# Reading the interface between a minibinder and a UspA domain

The target is a bacterial UspA domain protein, a member of the universal stress protein family. Its binding site combines a strand, neighboring helices and several loops, with nonpolar side chains flanked by charged ones.

Target sequence: MKILVGYERSKEGKHVMDIAIKHAKAWDGKIFLATSLFGGVEMEKDELEKAEKILKEAKETLDAEGIECETHVLVRGLEPGEDLVSFAKEKEVDEIIIGVKSKSKVGKLLFGSNAQFVILNAPCPVMTVKKQ

Starting minibinder, 79 residues: MIEIRLIKLDKPYKSQEEAAKDPEVKKAVKEALEEFEKEPDIIPVPFLGKDGILRVGIANKNIKIPDAEEFIKKVLESE

Predicted structure:
């Protein structure tokens, strides 16, 4: 089973990782850790290096859990949701896990535009994880 | 806009068929479908891992997932 994790550059991604670890163990899955950078000719080298370091550190956590993992920094001039959907098609992943910011209202939960795009356009099921 | 939390009942199931017979699963699936009433293009998708825990994801209904459609039918018919 191939699992794509849309990984954020913040420590708030720890909860998403905890869920991803449980899913990978429950299905003997491989994890693709991906983060999307809106790049261009003016993207700073420092931003790319920071993203690579964050993903490398997250990969070390998965390696310690015995989980097969690849890391990918996506720099394709796409919005984050579009990047994840395109990557999911390319790798033929079986599941996408993403963190979502929900605005709690009585009787409703709201997705941001990137999360909604992924849910509506992904070639596979999507697991959403509420960020803390 | 809709979010479905993971449906985690902390009960192990041997199969999706066994899970579909559980009234608590039926209640959770019905509540999820009611939340989807305003988003008819989305369906819940069950995941049953080797830990026996049922988890539920979200998919666009244009993605053909026969097992998810069958599971939902079994849950709704298990009266």
């Amino acid at each position: 089973m191939k699992i794509l994790v849309g990984y954020e550059r913040s420590k708030e991604g720890k909860h998403v990782m905890d869920i991803a670890i449980k899913h990978a163990k429950a299905w003997d899955g491989k994890i693709f850790l991906a983060t999307s950078l809106f790049g261009g000719v003016e993207m700073e080298k420092d931003e790319l290096e920071k993203a690579e370091k964050i993903l490398k550190e997250a990969k070390e956590t998965l390696d310690a859990e015995g989980i097969e993992c690849e890391t990918h920094v996506l720099v394709r001039g796409l919005e984050p949701g579009e990047d994840l959907v395109s990557f999911a098609k390319e790798k033929e992943v079986d599941e996408i896990i993403i963190g979502v910011k929900s605005k709690s209202k009585v009787g409703k939960l709201l997705f941001g535009s990137n999360a909604q795009f992924v849910i509506l356009n992904a070639p596979c099921p999507v697991m959403t994880v509420k960020k803390q | 806009m809709i979010e479905i939390r993971l449906i985690k009942l902390d009960k192990p199931y041997k199969s999706q068929e066994e899970a579909a017979k559980d009234p608590e699963v039926k209640k959770a699936v019905k509540e999820a479908l009611e939340e989807f009433e305003k988003e008819p293009d989305i369906i819940p998708v069950p995941f049953l891992g080797k830990d026996g825990i049922l988890r539920v994801g979200i998919a666009n209904k244009n993605i053909k997932i026969p097992d998810a459609e069958e599971f939902i039918k079994k849950v709704l018919e298990s009266e």

All structures here are predicted, and each outcome comes from comparing computed interfaces, with nothing measured. Every swap is in the binder and is made on the working design, the best one so far.

## The binder's helices and flanking loops

Q: Binder Arg5 and Ala28 have no steady target contact, while Leu48 grazes target Trp27. What follows from p.Arg5Asp, p.Ala28Val and p.Leu48Ile?

A: The design is predicted to bind more weakly than the start and is dropped. It cannot be placed reliably on the target, and the sparse original contacts do not explain why.

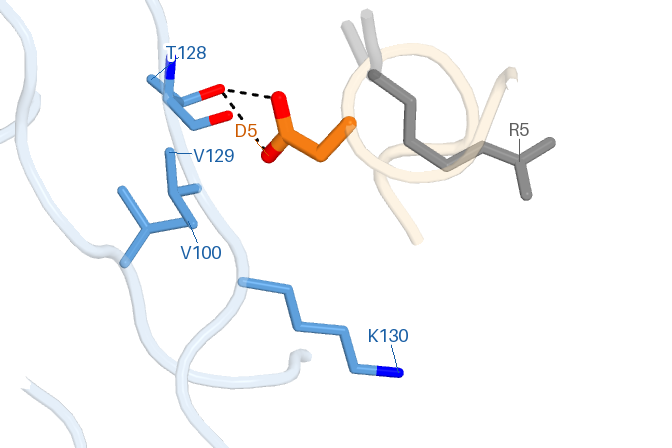
The p.Arg5Asp swap, with the old side chain gray, the new one orange, and target Val100, Thr128, Val129 and Lys130 blue. These views use one predicted model apiece and draw its polar contacts as dashes; the discussion ignores those that don't recur across predictions.

Q: Binder Ile63, in a loop, rests on target Pro123 and Cys124, while Ala28 and Glu37 in the second helix have no regular partner. How do p.Ala28Val, p.Glu37Ala and p.Ile63Val fare?

A: They bring a predicted loss, so the start remains the working design. The binding mode is again uncertain. Both designs so far share p.Ala28Val, and a branched valine may suit the helix less well than alanine.

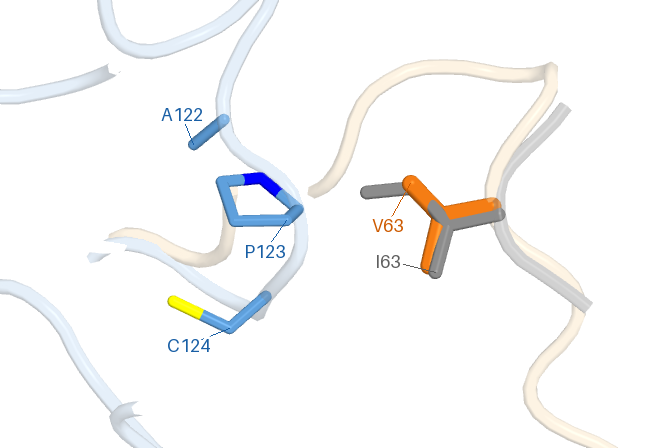
The p.Ile63Val swap, overlaid on the earlier pose beside target Ala122, Pro123 and Cys124.

Q: Suppose p.Glu37Ala and p.Ile63Val come with p.Asp67Glu, at a third-helix position with no lasting target contact. What happens?

A: This combination is predicted to bind more tightly and becomes the working design. Val63 still meets target Pro123 and Cys124. Binder Leu6 gains packing with target Leu109, and binder Arg55 with target Met127, while binder Asn60 hydrogen-bonds to the backbone of target Ile119. The contrast casts suspicion on Val28, although Glu67 may also help.

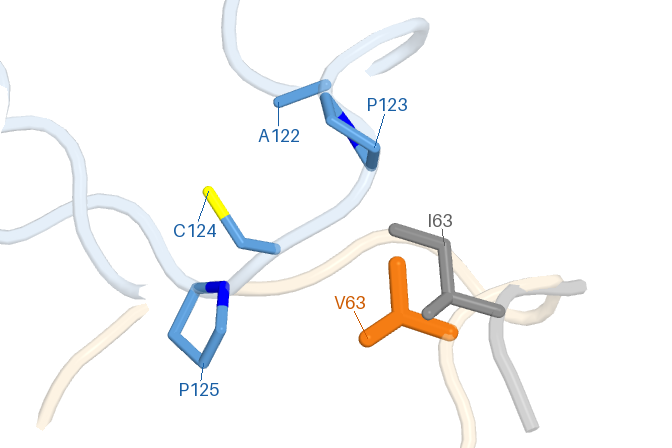
The p.Ile63Val swap near target Ala122, Pro123, Cys124 and Pro125.

Q: Binder Gln16, in the first helix, and terminal Glu79 lack steady target contacts, and Leu48 brushes target Trp27. What do p.Gln16Lys, p.Leu48Ile and p.Glu79Gln do?

A: They give a predicted gain, and all three are carried forward. Ile48 touches target Trp27 just as lightly, so the contacts offer no explanation.

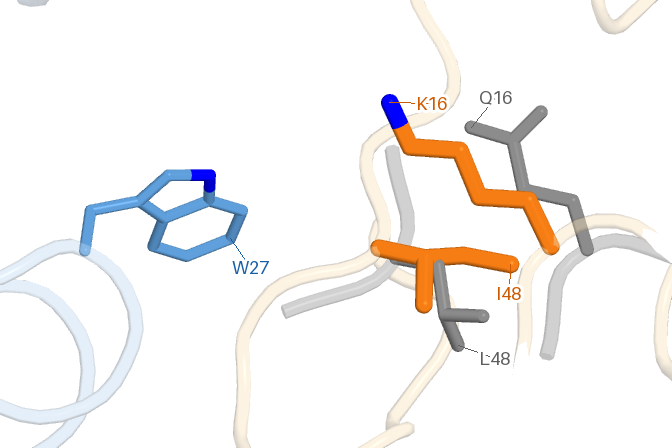
The p.Leu48Ile and p.Gln16Lys swaps, shown with target Trp27.

## The binder's strands and nearby loops

Q: Binder Lys50 lies against target Ala26 and Asp28, with a backbone hydrogen bond to the former and a salt bridge to the latter. Binder Gly57, in the second strand, skims target Val126 and Met127. What comes of p.Lys50Trp and p.Gly57Trp?

A: The pair is computed to be strongly unfavorable and is discarded. No dependable pose emerges. Tryptophan cannot form the salt bridge, and at position 57 its bulk may obstruct the pairing of binder and target strands.

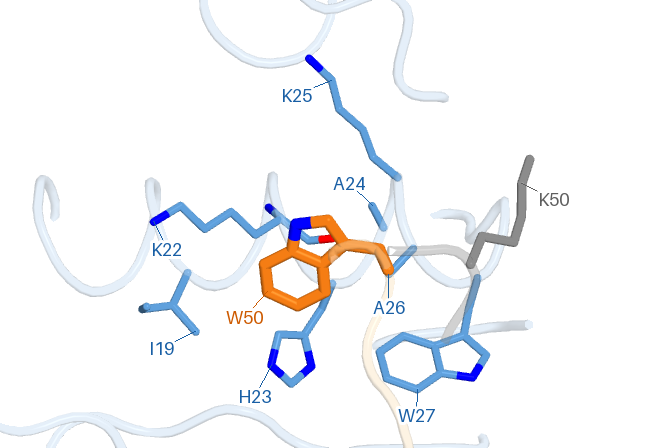
The p.Lys50Trp swap, overlaid on the earlier pose near target Lys22, His23, Ala26 and Trp27.

Q: Binder Arg5 now grazes target Val106 and Gly107, while Lys8 and Glu31 have no steady partner. What is the effect of p.Arg5Asp, p.Lys8Ile and p.Glu31Lys?

A: Predicted binding is essentially unchanged, and the working design stays. Asp5 brushes target Gly107 and Lys108. Binder Ile2 gains a backbone hydrogen bond with target Phe111, but packing on target Leu120 and Leu109 is lost. These shifts may cancel.

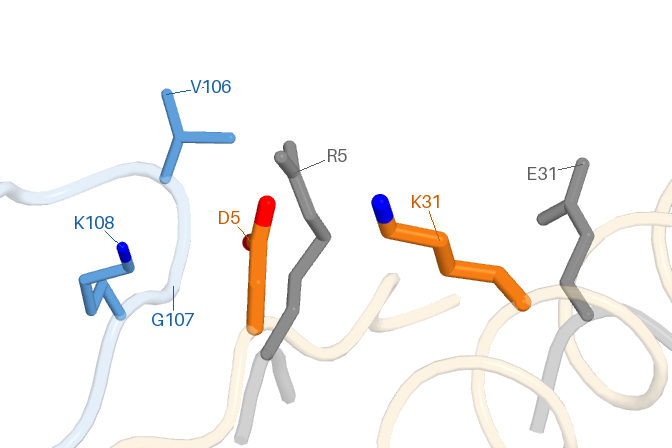
The p.Arg5Asp and p.Glu31Lys swaps, shown with target Val106, Gly107 and Lys108.

Q: Binder Ile2 contacts target Phe111, Gln116 and Leu120. Binder Arg55 hydrogen-bonds to target His23 and leans on Met127, while binder Ile58 meets target Phe111 and Ile119 and pairs backbones with Val126. How do p.Ile2Val, p.Arg55Thr and p.Ile58Leu fare?

A: The design is predicted to bind much more weakly and is set aside. Its placement is unreliable. Shortening two interface side chains and reshaping another probably loosens the fit, though no single swap can be blamed.

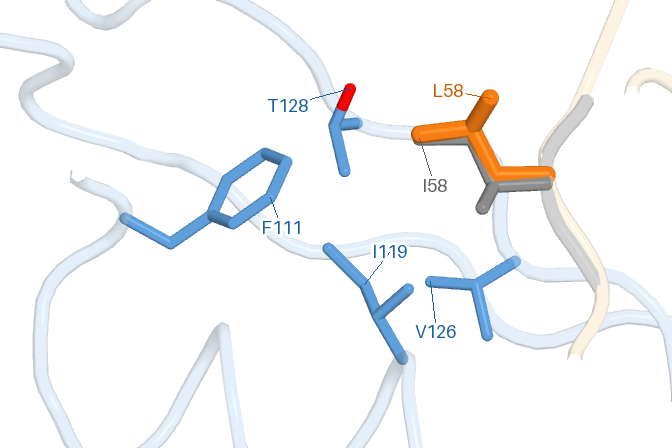
The p.Ile58Leu swap among target Phe111, Ile119, Val126 and Thr128.

Q: Binder Lys38 sits near the like charge of target Lys108, and binder Lys50 bridges to target Asp28. What results from p.Lys38Arg and p.Lys50Arg?

A: A large predicted loss results, and neither is kept. There is no trustworthy pose to inspect. Because both charges are preserved, side-chain size or geometry may matter at one or both positions.

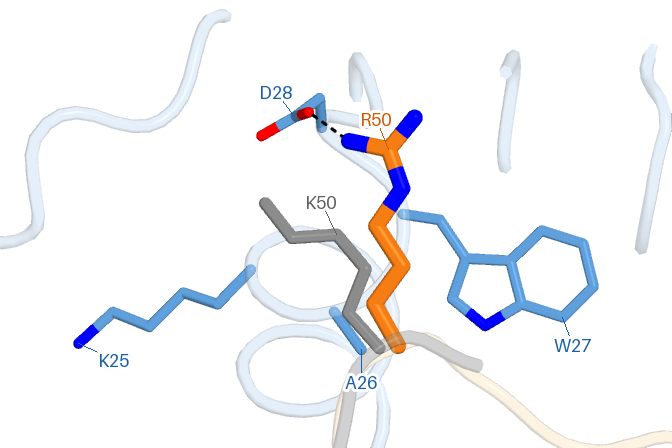
The p.Lys50Arg swap beside target Lys25, Ala26, Trp27 and Asp28.

Q: Binder Arg5 skims target Val106 and Gly107, binder Lys50 holds target Ala26 and Asp28, and binder Ile65 rests on target Pro125. What about p.Arg5Met, p.Lys50Trp and p.Ile65Val, all in loops?

A: The set is computed to be unfavorable and is dropped. Met5 reaches target Lys108, and Trp50 lies on target Lys22 and Ala26, but the salt bridge is gone and Val65 scarcely reaches target Pro125. Binder Phe47 also leaves target Trp27, and binder Arg55 leaves target His23. The new packing apparently fails to compensate. Since Trp50 can be placed here, Trp57 may have deepened the earlier loss.

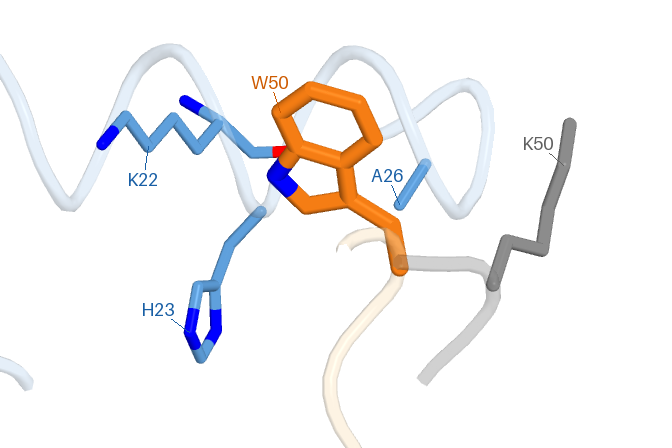
The p.Lys50Trp swap near target Lys22, His23 and Ala26, with the old binder overlaid on the new pose.

Q: Binder Ile7, in the N-terminal loop, has no steady target contact, and Val56 in the second strand brushes target Met127. What do p.Ile7Pro and p.Val56Ile do?

A: The result is predicted to bind much more tightly and becomes the working design. Neither residue adds a contact itself. Binder Arg5 settles against target Gly107 and Lys108, while binder Met1 leaves target Leu110 and binder Asn60 loses a hydrogen bond to target Ile119. Proline may stiffen the loop, and isoleucine may improve the binder's internal packing, but their contributions cannot be separated.

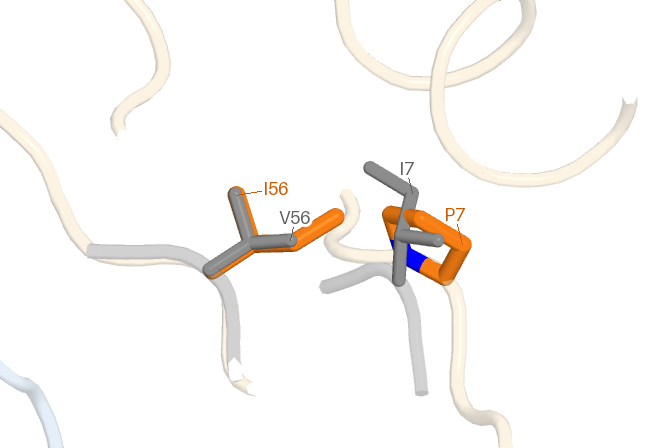
The p.Val56Ile and p.Ile7Pro swaps, with no target residue near enough to draw.

Q: Binder Ala59, in the second strand, lightly touches target Ile119 and Pro125, and binder Ile65 sits on that same proline. How do p.Ala59Ile and p.Ile65Leu turn out?

A: They cause a large predicted loss and are discarded. The complex cannot be modelled with confidence. Added bulk at 59 and altered branching at 65 may spoil the fit around target Pro125.

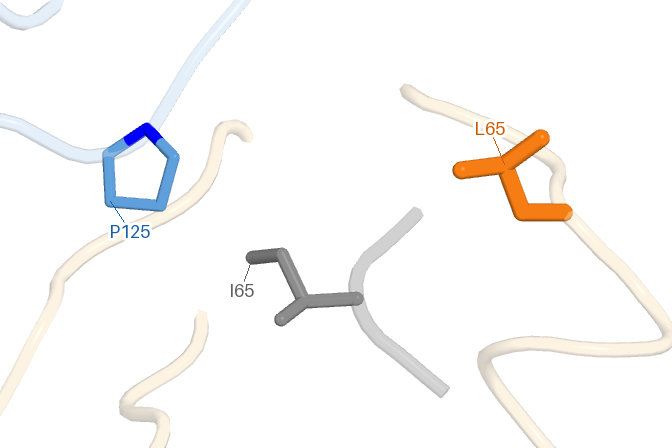
The p.Ile65Leu swap, overlaid on the earlier pose beside target Pro125.

## Around target Phe111 and the binder's N-terminus

Q: Binder Ile4 pairs backbones with target Leu109 and presses on Phe111. Binder Gly49, between the strands, grazes target Ala26 and Trp27. What follows from p.Ile4Asp and p.Gly49Leu?

A: Much weaker binding is predicted, so the working design stands. No reliable pose is found. Aspartate would put a charge against an aromatic ring, and leucine may restrict a turn that glycine allows.

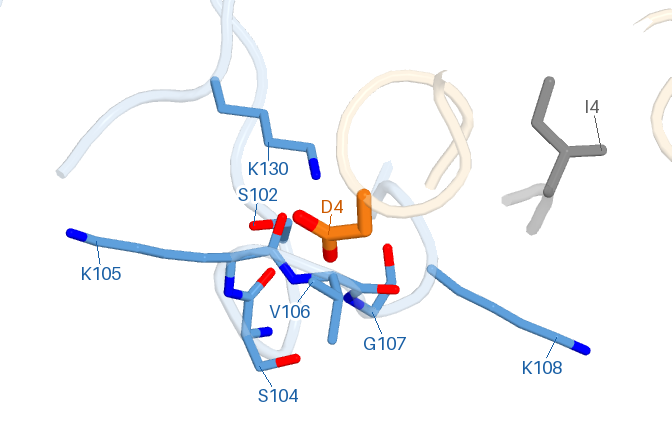
The p.Ile4Asp swap, overlaid on the earlier pose near target Lys105, Val106, Gly107 and Lys108.

Q: Binder Ile58 lies against target Phe111 and Ile119, and binder Ala59 skims target Ile119 and Pro125. What is the effect of p.Ile58Val and p.Ala59Met?

A: Together they are computed to be strongly unfavorable and are not kept. Val58 retains its partners, including the backbone bond to target Val126, and Met59 meets target Pro125. However, binder Ile2 loses its hydrogen bond to target Gln116 and its packing on Leu120. Redistributing bulk along the strand may displace the N-terminus, despite new contacts there.

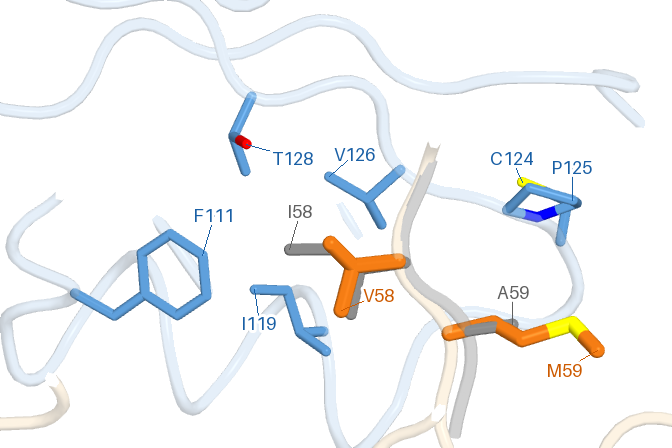
The p.Ile58Val and p.Ala59Met swaps near target Phe111, Ile119, Pro125 and Val126.

Q: Binder Ile2 nestles among target Phe111, Gln116, Ile119 and Leu120, while binder Arg55 lies along target His23 and Met127. What comes of p.Ile2Thr and p.Arg55Glu?

A: The predicted loss is large, and both are dropped. Thr2 keeps only target Phe111, now with a backbone hydrogen bond. Glu55 forms a salt bridge with target Lys22 and a hydrogen bond to His23, while binder Phe47 leaves target Pro125. The new polar contacts seem not to repay the lost nonpolar packing.

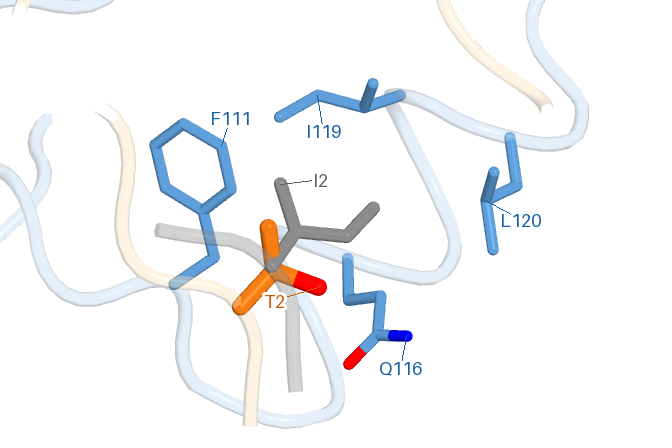
The p.Ile2Thr swap among target Phe111, Gln116, Ile119 and Leu120.

Q: With binder Ile2 in that same cluster and Ile56 brushing target Met127, how do p.Ile2Tyr and p.Ile56Leu fare?

A: This design is predicted to bind far more weakly and is set aside. Tyr2 bonds to the backbone of target Phe111 but loses target Ile119 and the hydrogen bond to Gln116. Leu56 still brushes target Met127, and binder Arg5 leaves target Gly107 and Lys108. The ring may shift the loop, or leucine may unsettle the strand.

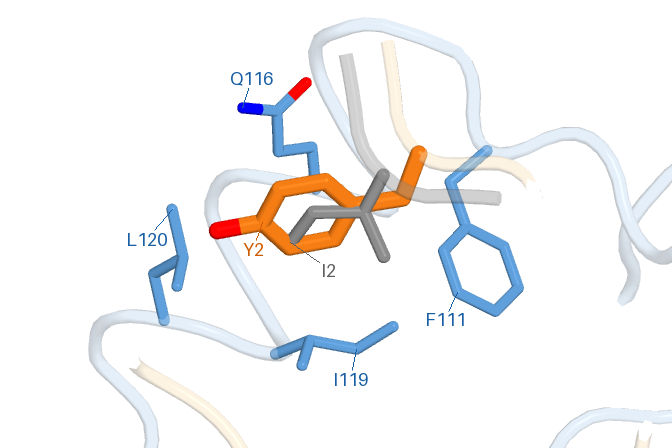
The p.Ile2Tyr swap among target Phe111, Gln116, Ile119 and Leu120.

Q: Binder Glu3 forms a salt bridge with target Lys103, Ile42 in the binder's first strand grazes target Ile119 and Leu120, and binder Asp51 rests on target Ala26. What do p.Glu3Asp, p.Ile42Phe and p.Asp51Leu do?

A: They are computed to be highly unfavorable, and none is kept. Without a dependable pose the cause is uncertain, but aspartate may be too short for the bridge, or phenylalanine too bulky.

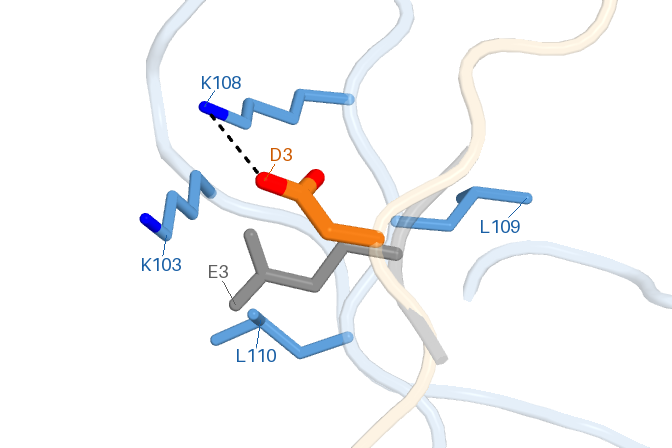
The p.Glu3Asp swap near target Lys103, Lys108, Leu109 and Leu110.

## The whole interface

The best design carries p.Ile7Pro, p.Gln16Lys, p.Glu37Ala, p.Leu48Ile, p.Val56Ile, p.Ile63Val, p.Asp67Glu and p.Glu79Gln. Its interface is modelled with confidence, and it is predicted to bind much more tightly than the start.

Final sequence: MIEIRLPKLDKPYKSKEEAAKDPEVKKAVKEALEEFAKEPDIIPVPFIGKDGILRIGIANKNVKIPEAEEFIKKVLESQ

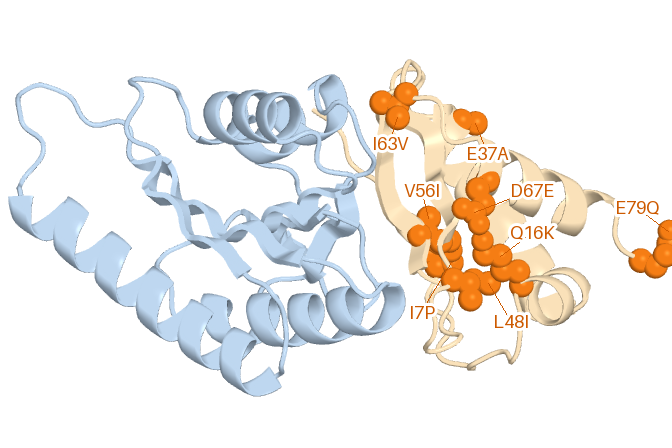
The final complex, with the target pale blue, the binder pale orange and side chains that differ from the start as orange spheres.

The predictions favor a binder that pairs its backbone with the target's and surrounds those bonds with well-fitted nonpolar side chains. Binder Ile4, Lys50, Ile58 and Asn60 bond to target Leu109, Ala26, Val126 and Ile119, respectively. Isoleucines at binder positions 2, 4 and 58 cover target Phe111, while binder Val45, Phe47 and Ile65 surround target Pro125. At the edges, the favored design keeps Glu3 opposite target Lys103, Lys50 opposite target Asp28, and the long Arg55 across target His23 and Met127.

Because swaps come in groups, advice on single positions is an inference. The predictions disfavor designs that reshape the isoleucines at 2, 4, 58 or 65, enlarge Gly57 or Ala59, or replace Lys50 or Arg55. They favor preserving these residues and adjusting their surroundings, as with Pro7 and Ile56 together.